# Fitting a nanobody to a YdhG-like protein

A lysine ends the target sequence, at the tip of a helical tail that also offers an arginine and a pair of leucines. The target is a YdhG-like domain-containing protein from Alphaproteobacteria, and the binder is a nanobody. All structures and binding outcomes here are computed predictions, not measurements.

Target sequence: MSNDIAKFCTMVEDRFTPTIKALANIILQNDAAAIRSIGKMMSSDALLYCQQDIMKYAITCHAKHISLHLMPIYCYADIHTKYKNLIKAGKFQKGCINFSNLDDIPLMEIGQMIVECAAKPYPTQYQLDRLLK

Starting nanobody: QVQLVESGGGLVQAGGSLRLSCAASGSDQRFKSMGWYRQAPGKQREVVATSINERYIKYADSVKGRFTISRDNDKNTVDLQMNNLKPEDTADYYCRALLSYFEGDDIDYWGQGTQVTVSS

The two are predicted to dock like this:
């Protein structure tokens, strides 16, 4: 469990480590169906969380920010809209949240978002249509 | 440089069997899906079978129950077991591997094809 987190953290600057550990544990705590591994997201090293061997979440670390990728917010606009309004400490894109200011990460709201993501059907029909066409 | 190499095509009598194999090389990343397509003379290319994993598989209606797709992620291979072959299965068969589909930008690769001819 924590061995993958520790290994991933050796690949990043120390200042990102507390946030990466917190985000990784929140996913584990709130979506047990998503299985963690170290892998790649395009060219970036990532903590991957796969449900049924299909990526559902990912954590990537960049020069000045951490990205939390959530396929459910890409596919379910109701979740995206709700949590873009509730989570002000990150910059939302369609399928991810970028955290540049690491001092005030809203972990409770992120946990609530993961619970709602876990309640939606997965894999999504969008992914099945793209992967099986 | 990613390359897909098909093998296993040939001539077979109706009712017979063939096994197609596709090996992918040149990528360190795991493909998101792999599959088989076919194109008969004068027709458009059509999906035969695609696989994400052993749980999520799609077959064309015309091959359900006769064809079985299987993947080996460790070897980056995908096989198509074709049983009870019919003359209408005659086509060039192409392997496809999908690397990325995010944001509407598909990154996929195709093999050169292998011919399957089913005689009556």
């Amino acid at each position: 469990m924590s061995n993958d987190i520790a290994k991933f953290c050796t690949m990043v600057e120390d200042r990102f480590t507390p946030t990466i550990k917190a985000l990784a544990n929140i996913i584990l705590q709130n979506d047990a169906a998503a299985i963690r591994s170290i892998g790649k997201m395009m060219s970036s090293d990532a903590l991957l969380y796969c449900q049924q061997d299909i990526m559902k979440y990912a954590i990537t670390c960049h020069a000045k920010h951490i990205s939390l990728h959530l396929m459910p917010i890409y596919c379910y606009a109701d979740i995206h809209t709700k949590y873009k309004n509730l989570i002000k400490a990150g910059k939302f894109q369609k399928g991810c949240i970028n955290f540049s200011n690491l001092d005030d990460i809203p972990l409770m709201e992120i946990g609530q978002m993961i619970v709602e993501c876990a309640a939606k059907p997965y894999p999504t029909q969008y992914q099945l249509d793209r992967l099986l066409k | 440089q990613v390359q897909l190499v098909e093998s296993g095509g040939g001539l077979v009598q109706a009712g017979g069997s063939l096994r197609l194999s596709c090996a992918a090389s040149g990528s360190d990343q795991r493909f998101k899906s792999m599959g088989w397509y076919r194109q008969a003379p004068g027709k458009q290319r059509e999906v035969v079978a695609t696989s994400i994993n052993e749980r999520y598989i799609k077959y064309a209606d015309s091959v359900k129950g006769r064809f079985t797709i299987s993947r080996d992620n460790d070897k980056n291979t995908v096989d198509l077991q074709m049983n009870n072959l019919k003359p209408e299965d005659t086509a060039d068969y192409y392997c496809r591997a999908l690397l990325s589909y995010f944001e509407g930008d598909d990154i996929d690769y195709w093999g050169q094809g292998t011919q399957v001819t089913v005689s009556s």

Numbering runs sequentially along each chain, not by an antibody scheme. At the start, binder CDR1 reaches target Met42, Asp53 and Leu131, CDR2 lies against target Gln52, Ile54 and the tail's leucines, and CDR3 forms salt bridges with target Arg130 and Lys133. Each mutant is built on the best design so far and compared with it.

## CDR1, from the tail to the methionines

The first mutant combines p.Ser33Ile and p.Ser51Asp. Binder Ser33 hydrogen-bonds to the backbone of target Leu131, while Ser51 in CDR2 grazes target Leu132. My guess from the prediction is that the pair greatly weakens binding. No reliable pose emerges. Isoleucine lacks the hydroxyl for that bond, and aspartate brings charge near a leucine, so either could be responsible.

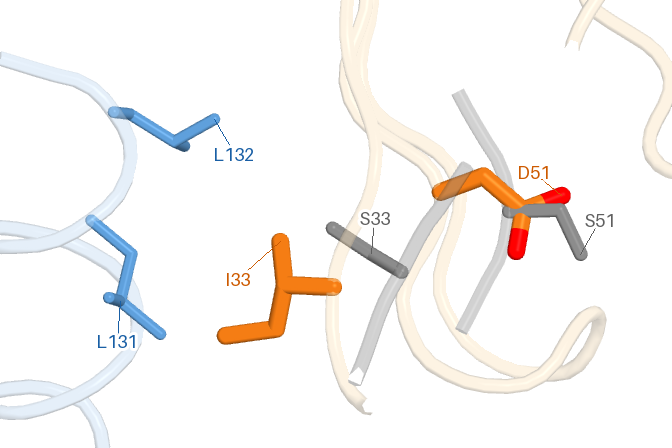
The changes p.Ser33Ile and p.Ser51Asp beside target Leu131 and Leu132, with old side chains gray, new ones orange and target residues blue. The close-ups each come from a single predicted structure, whose polar contacts are dashed; some don't hold up in repeat predictions, and the text doesn't count them.

The change p.Gln29Glu replaces a glutamine that hydrogen-bonds to the backbone of target Met42. Modelling it suggests better binding to the target. Binder Glu29 bonds to the backbone of target Met42 and Ser43 and rests against target Lys40 and Met41, while binder Asp28 also meets that lysine. A carboxylate probably suits the backbone NH groups and the nearby positive charge. This change is carried forward.

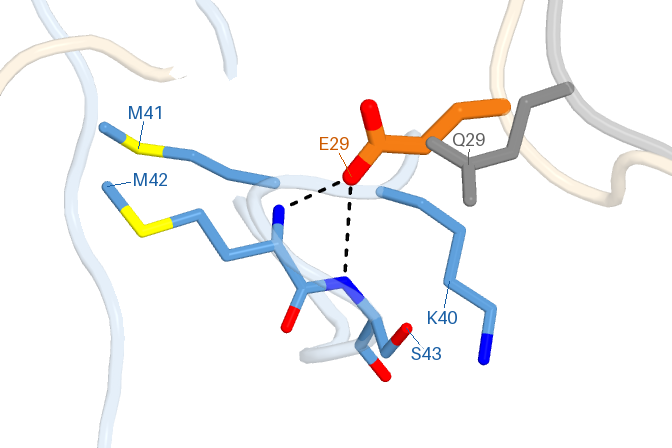
The change p.Gln29Glu with target Lys40, Met41, Met42 and Ser43.

## CDR3 and its neighbouring loops

Next, p.Gly104Asp adds a side chain where the binder has no steady contact. In this mutant, the predicted bond with the target is about as strong as in the best design so far. Binder Asp104 gains a hydrogen bond to target Tyr126 and a salt bridge with target Arg130, which may only repay the cost of shedding water. Glycine stays.

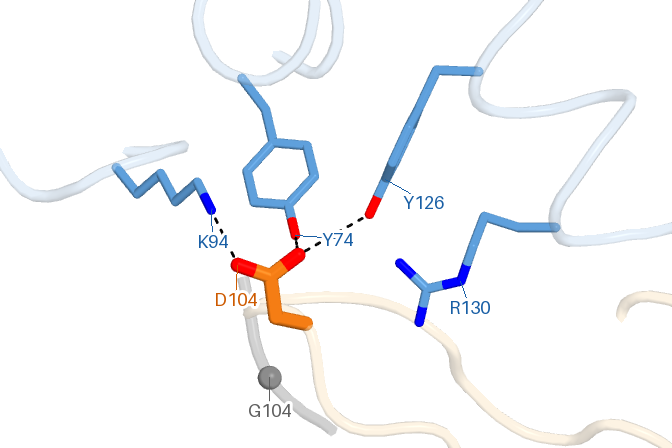
The change p.Gly104Asp with target Tyr74, Lys94, Tyr126 and Arg130, the old binder overlaid on the new pose.

Pairing p.Glu54Asp with p.Gly104Asp alters two binder residues that lack steady contacts. This mutant is expected to bind on par with the best design so far, and is not kept. Binder Asp54 finds no partner, and Asp104 now only brushes target Tyr74, Lys94, Tyr126 and Arg130, so its earlier salt bridge looks fragile.

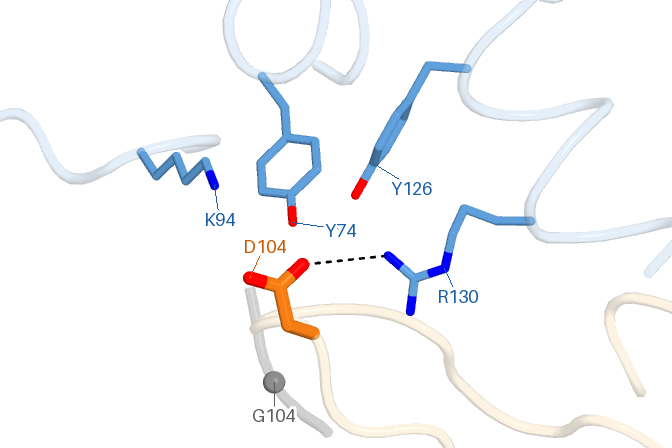
The change p.Gly104Asp near target Tyr74, Lys94, Tyr126 and Arg130, the old binder overlaid on this mutant's pose.

The changes p.Glu29Ile and p.Glu103Phe swap two acids for hydrophobic residues. Binder Glu29 engages target Lys40 through Ser43, whereas Glu103 skims target Tyr74. All told, the mutant is predicted to bind more weakly. Binder Phe103 reaches target Met42, but Ile29 holds nothing steadily, and binder Asp28 and Ser33 lose packing. The missing backbone bonds are a plausible cause, though neither change is tested alone.

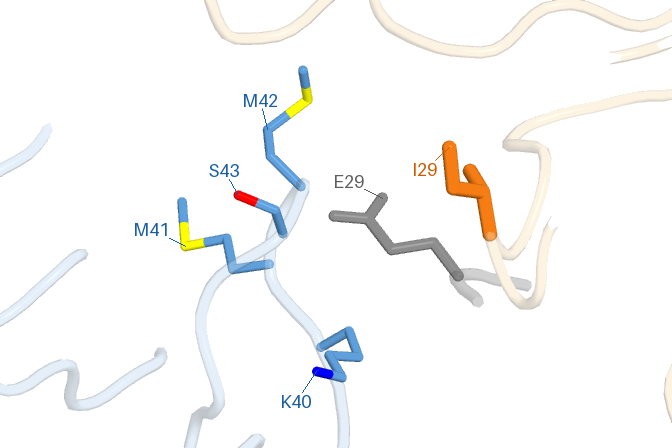
The change p.Glu29Ile with target Lys40 through Ser43.

With p.Asp108Glu, a CDR3 acid with no steady contact grows by one carbon. My reading of the prediction is that binding stays much the same. Binder Glu108 forms a salt bridge with target Lys133, and binder Tyr101 and Phe102 gain packing, but CDR1 loses contacts along target Lys40 to Met42. Gains and losses may cancel, and Asp108 remains.

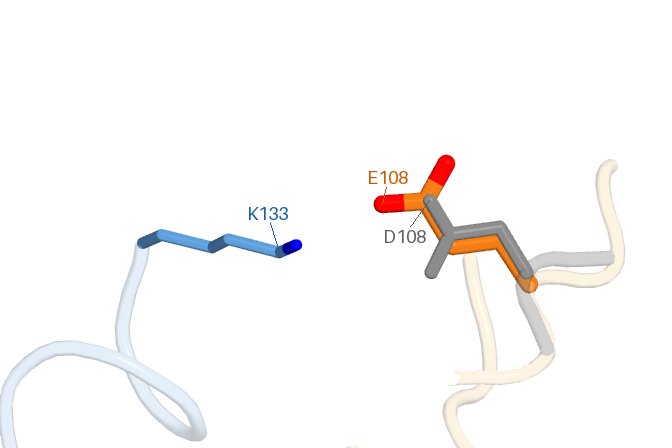
The change p.Asp108Glu with target Lys133.

Another mutant joins p.Leu99Tyr and p.Tyr101Asn. Binder Leu99 has no steady partner, and Tyr101 at this stage only grazes target Arg130. Modelling the pair suggests poorer binding. Both new residues crowd around target Met42, as does binder Phe102, which leaves target Met71 and also meets target His62. That rearrangement may cost the ring a better seat.

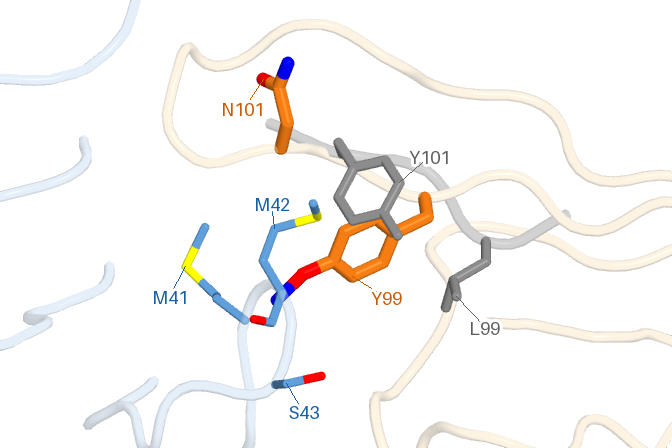
The changes p.Leu99Tyr and p.Tyr101Asn with target Met41, Met42 and Ser43.

## The aromatic contacts of CDR2 and CDR3

The changes p.Tyr56Glu and p.Ile57Leu fall in CDR2. Binder Tyr56 hydrogen-bonds to target Gln52 and lies against it and target Ile54, Pro123 and Leu128, while Ile57 just reaches target Leu132. In this mutant, the computed bond with the target is far weaker than in the best design so far. There is no trustworthy pose to inspect, but a charged glutamate probably makes a poor substitute for a ring on this largely hydrophobic patch.

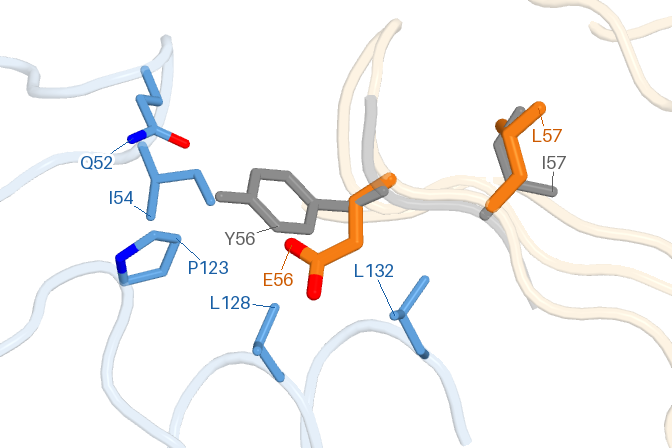
The changes p.Tyr56Glu and p.Ile57Leu, overlaid on the earlier pose, with target Gln52, Ile54, Pro123, Leu128 and Leu132.

The pair p.Tyr56Asn and p.Glu103Ile replaces the same ring, along with the glutamate that skims target Tyr74. This mutant is expected to show weaker binding than the best design so far. Binder Asn56 keeps a hydrogen bond to target Gln52 but none of the packing, and binder Ile52 loses target Ile54. New contacts, including binder Ile103 against target Tyr74 and Tyr126, do not compensate. Both mutants at position 56 suggest that the ring's surface matters, although each carries a second change.

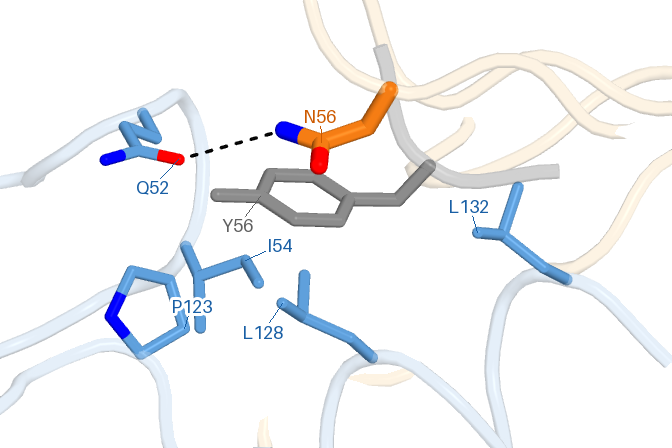
The change p.Tyr56Asn with target Gln52, Ile54, Pro123, Leu128 and Leu132.

Next come p.Glu29Arg and p.Phe102Val. Binder Glu29 holds target Lys40 through Ser43, and Phe102 rests on target Met41, Met71 and Gly95. All told, the mutant is modelled as binding more weakly. Binder Arg29 retains target Lys40 and Met42 but loses Met41 and Ser43, and binder Val102 has no steady contact. Reversing the charge beside a lysine and shrinking a well-packed side chain could both contribute.

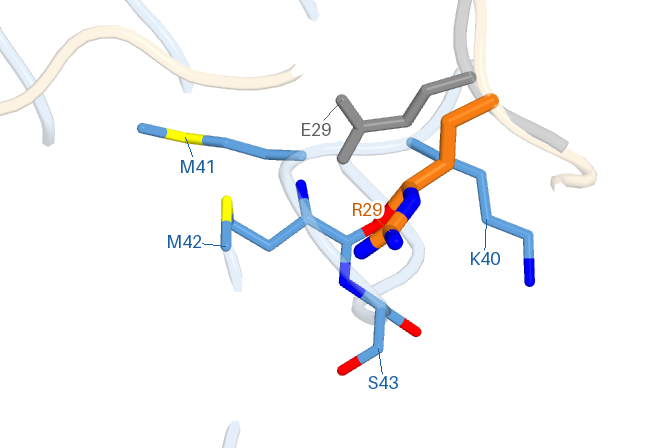
The change p.Glu29Arg with target Lys40 through Ser43.

## Basic residues facing the tail

In the framework-adjacent start of CDR3, p.Arg96Tyr replaces an arginine in light contact with target Lys133. My guess from the modelling is that this leaves binding about unchanged. Binder Tyr96 hydrogen-bonds to that lysine, and binder Asp108 gains a salt bridge with it. These favorable-looking contacts do not explain the flat result, and Arg96 stays.

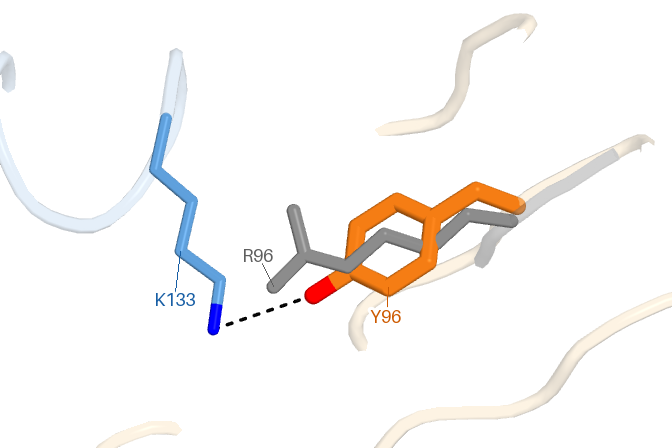
The change p.Arg96Tyr with target Lys133.

In CDR1, p.Lys32Gln replaces a lysine that brushes target Leu131. The computed result suggests better binding. Binder Gln32 touches that leucine just as lightly. Elsewhere, binder Asn53 gains a hydrogen bond to target Asp53 and binder Tyr101 meets target Met41, while binder Ser33 loses some packing. The local contacts explain little, but removing a positive charge near the basic tail may help. The change is carried forward.

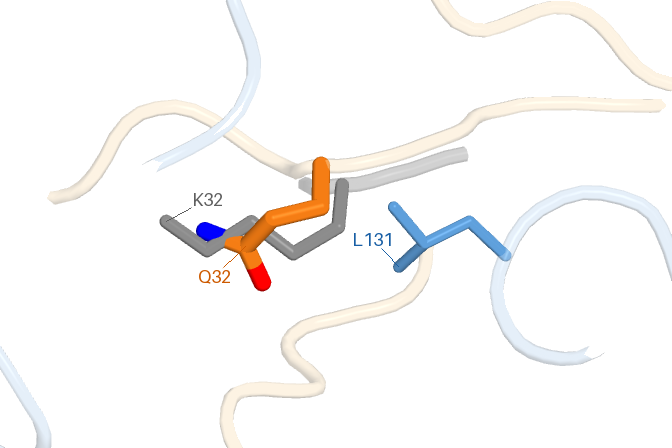
The change p.Lys32Gln with target Leu131.

## Between target Met42 and Arg130

The changes p.Glu54Asp and p.Tyr101Asn now come together. Binder Glu54 has no steady contact. In the current pose, binder Tyr101 lies against target Met41, Met42 and Met55, bonds to the backbone of target Lys40, and bonds through its own backbone to target Arg130. In this mutant, the predicted bond with the target is stronger than in the best design so far, and both changes are kept.

Binder Asn101 and Leu99 settle against target Met42, binder Glu103 reaches target Gln93, and binder Arg30 forms a salt bridge with target Asp53, although binder Thr50 and Asn53 lose hydrogen bonds. Binder Asp54 remains unengaged. A smaller residue at 101 may let CDR3 reseat, perhaps only with leucine at 99, since the same asparagine fares worse alongside Tyr99. Neither change is isolated, so the credit belongs to the pair.

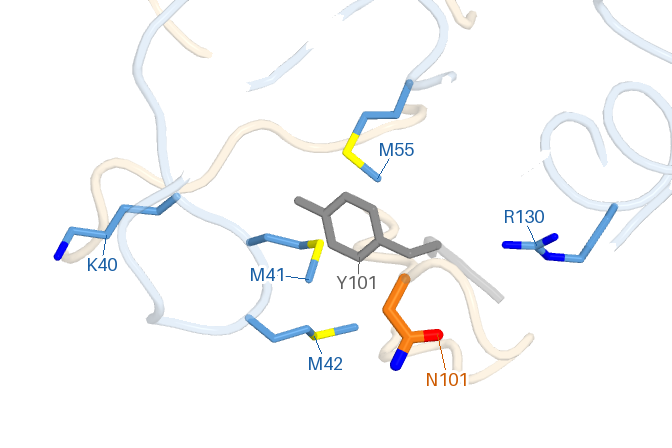
The change p.Tyr101Asn with target Lys40, Met41, Met42, Met55 and Arg130.

On its own, p.Asn101Lys replaces the asparagine now resting on target Met42. The mutant is expected to bind far more weakly than the best design so far. Binder Lys101 makes only a backbone hydrogen bond to target Arg130. Binder Leu98 and Leu99 lose their packing, and Arg30 its salt bridge. A long, positive side chain probably fits badly in a region flanked by target Lys40 and Arg130.

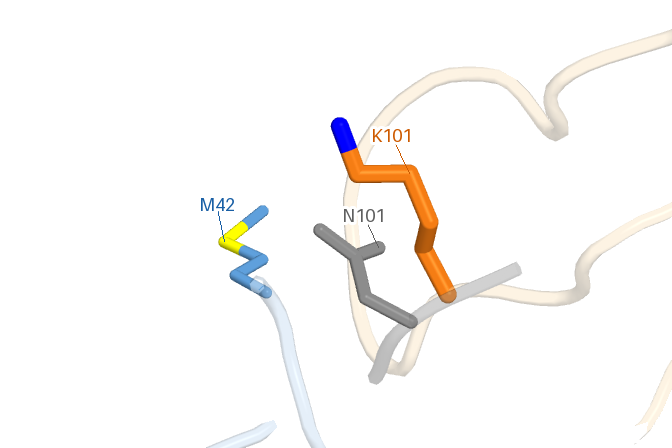
The change p.Asn101Lys with target Met42.

The pair p.Ser33Tyr and p.Ser100Glu enlarges two binder serines, which hydrogen-bond to the target's Leu131 backbone and Arg130 respectively. All told, predicted binding is far weaker. Both new residues press against target Arg130, with Glu100 adding a salt bridge there and contacts with target Met71 and Tyr74. Despite some other gains, binder Glu29, Gln32 and Thr50 lose target Ser43, Met55 and Leu132 respectively. Both bulky replacements of Ser33 accompany large predicted losses, which hints at a need for a small residue without proving it.

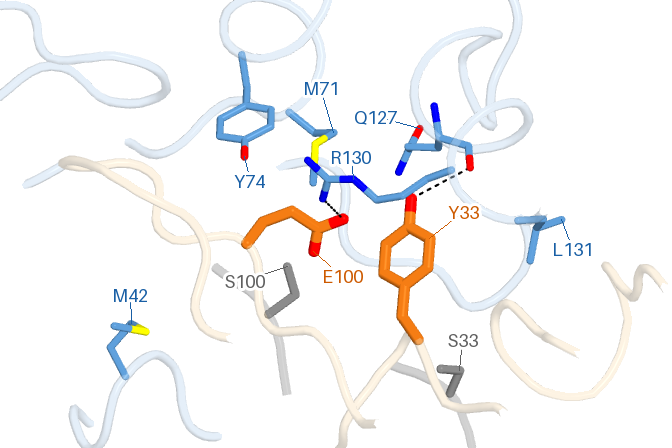
The changes p.Ser33Tyr and p.Ser100Glu with target Met42, Met71, Tyr74, Gln127, Arg130 and Leu131.

## Polar contacts at target Gln52 and the tail

In CDR2, p.Arg55Asp reverses the charge of a residue that hydrogen-bonds to target Gln52. I take the prediction to mean that binding is essentially unchanged. Binder Asp55 has no steady contact, while binder Glu29 gains packing against target Met41. The lost bond seems dispensable, but the change is not kept.

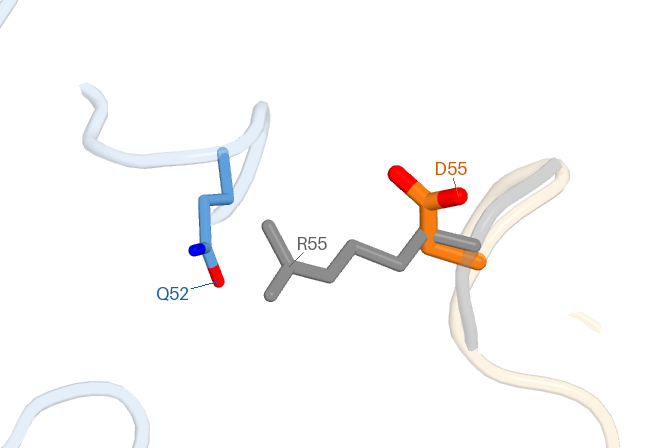
The change p.Arg55Asp with target Gln52.

The changes p.Asn53Arg and p.Asp106Phe affect separate loops. Binder Asn53 bonds to the backbone of target Gln52 and touches target Asp53, while binder Asp106 forms salt bridges with target Arg130 and Lys133. Modelling the pair suggests much poorer binding. The pose shifts, and binder Arg53 keeps only the contact with target Asp53. Binder Phe106 lies against target Gln127, Arg130 and Leu131, and binder Arg96 ends up close to target Arg130. Losing the acid plausibly leaves these positive charges unbalanced, though the lost CDR2 bond may matter too.

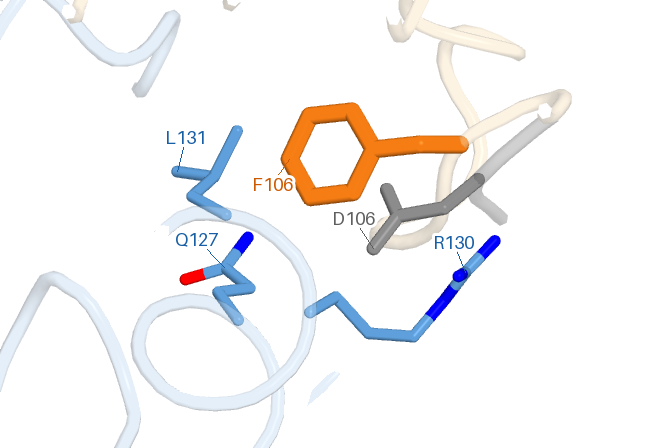
The change p.Asp106Phe with target Gln127, Arg130 and Leu131, the old binder overlaid on the new pose.

## The whole interface

The best design overall carries p.Gln29Glu, p.Lys32Gln, p.Glu54Asp and p.Tyr101Asn. It is predicted to bind far better than the start, with a confidently modelled interface.

Final nanobody: QVQLVESGGGLVQAGGSLRLSCAASGSDERFQSMGWYRQAPGKQREVVATSINDRYIKYADSVKGRFTISRDNDKNTVDLQMNNLKPEDTADYYCRALLSNFEGDDIDYWGQGTQVTVSS

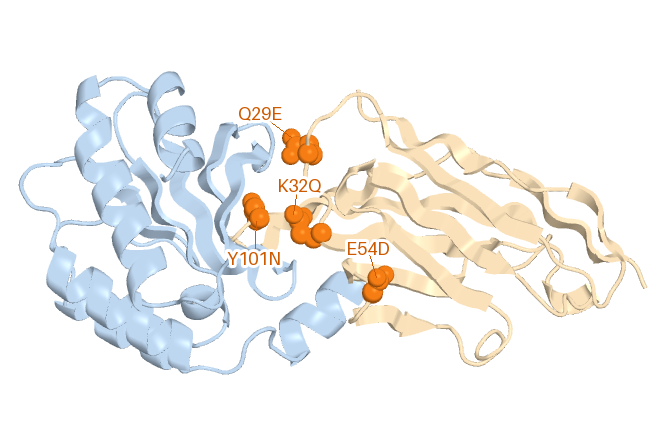
The final complex, with the target pale blue, the binder pale orange and the side chains that differ from the start as orange spheres.

The predictions favor hydrophobic anchors bordered by well-placed acids. Binder Ile52 and Tyr56 cover target Ile54 and the tail's leucines, while binder Phe102 nests among target Met41, Met55, Tyr57 and Met71. Binder Glu29 and Glu103 hold the target backbone at Met42 to Ser43 and Lys94 to Cys96 respectively, and binder Asp106 pairs with the basic tail. The favored binder also has a small serine at 33, a neutral glutamine at 32, and a compact asparagine at 101 alongside Leu99.

They disfavor lysine at binder position 101 and, on the less direct evidence of paired changes, bulk at 33, loss of the rings at 56 and 102, and loss of the acids at 29 and 106. Extra salt bridges from binder positions 104 and 108 bring no predicted gain, so a new contact is best judged together with what happens across the rest of the interface.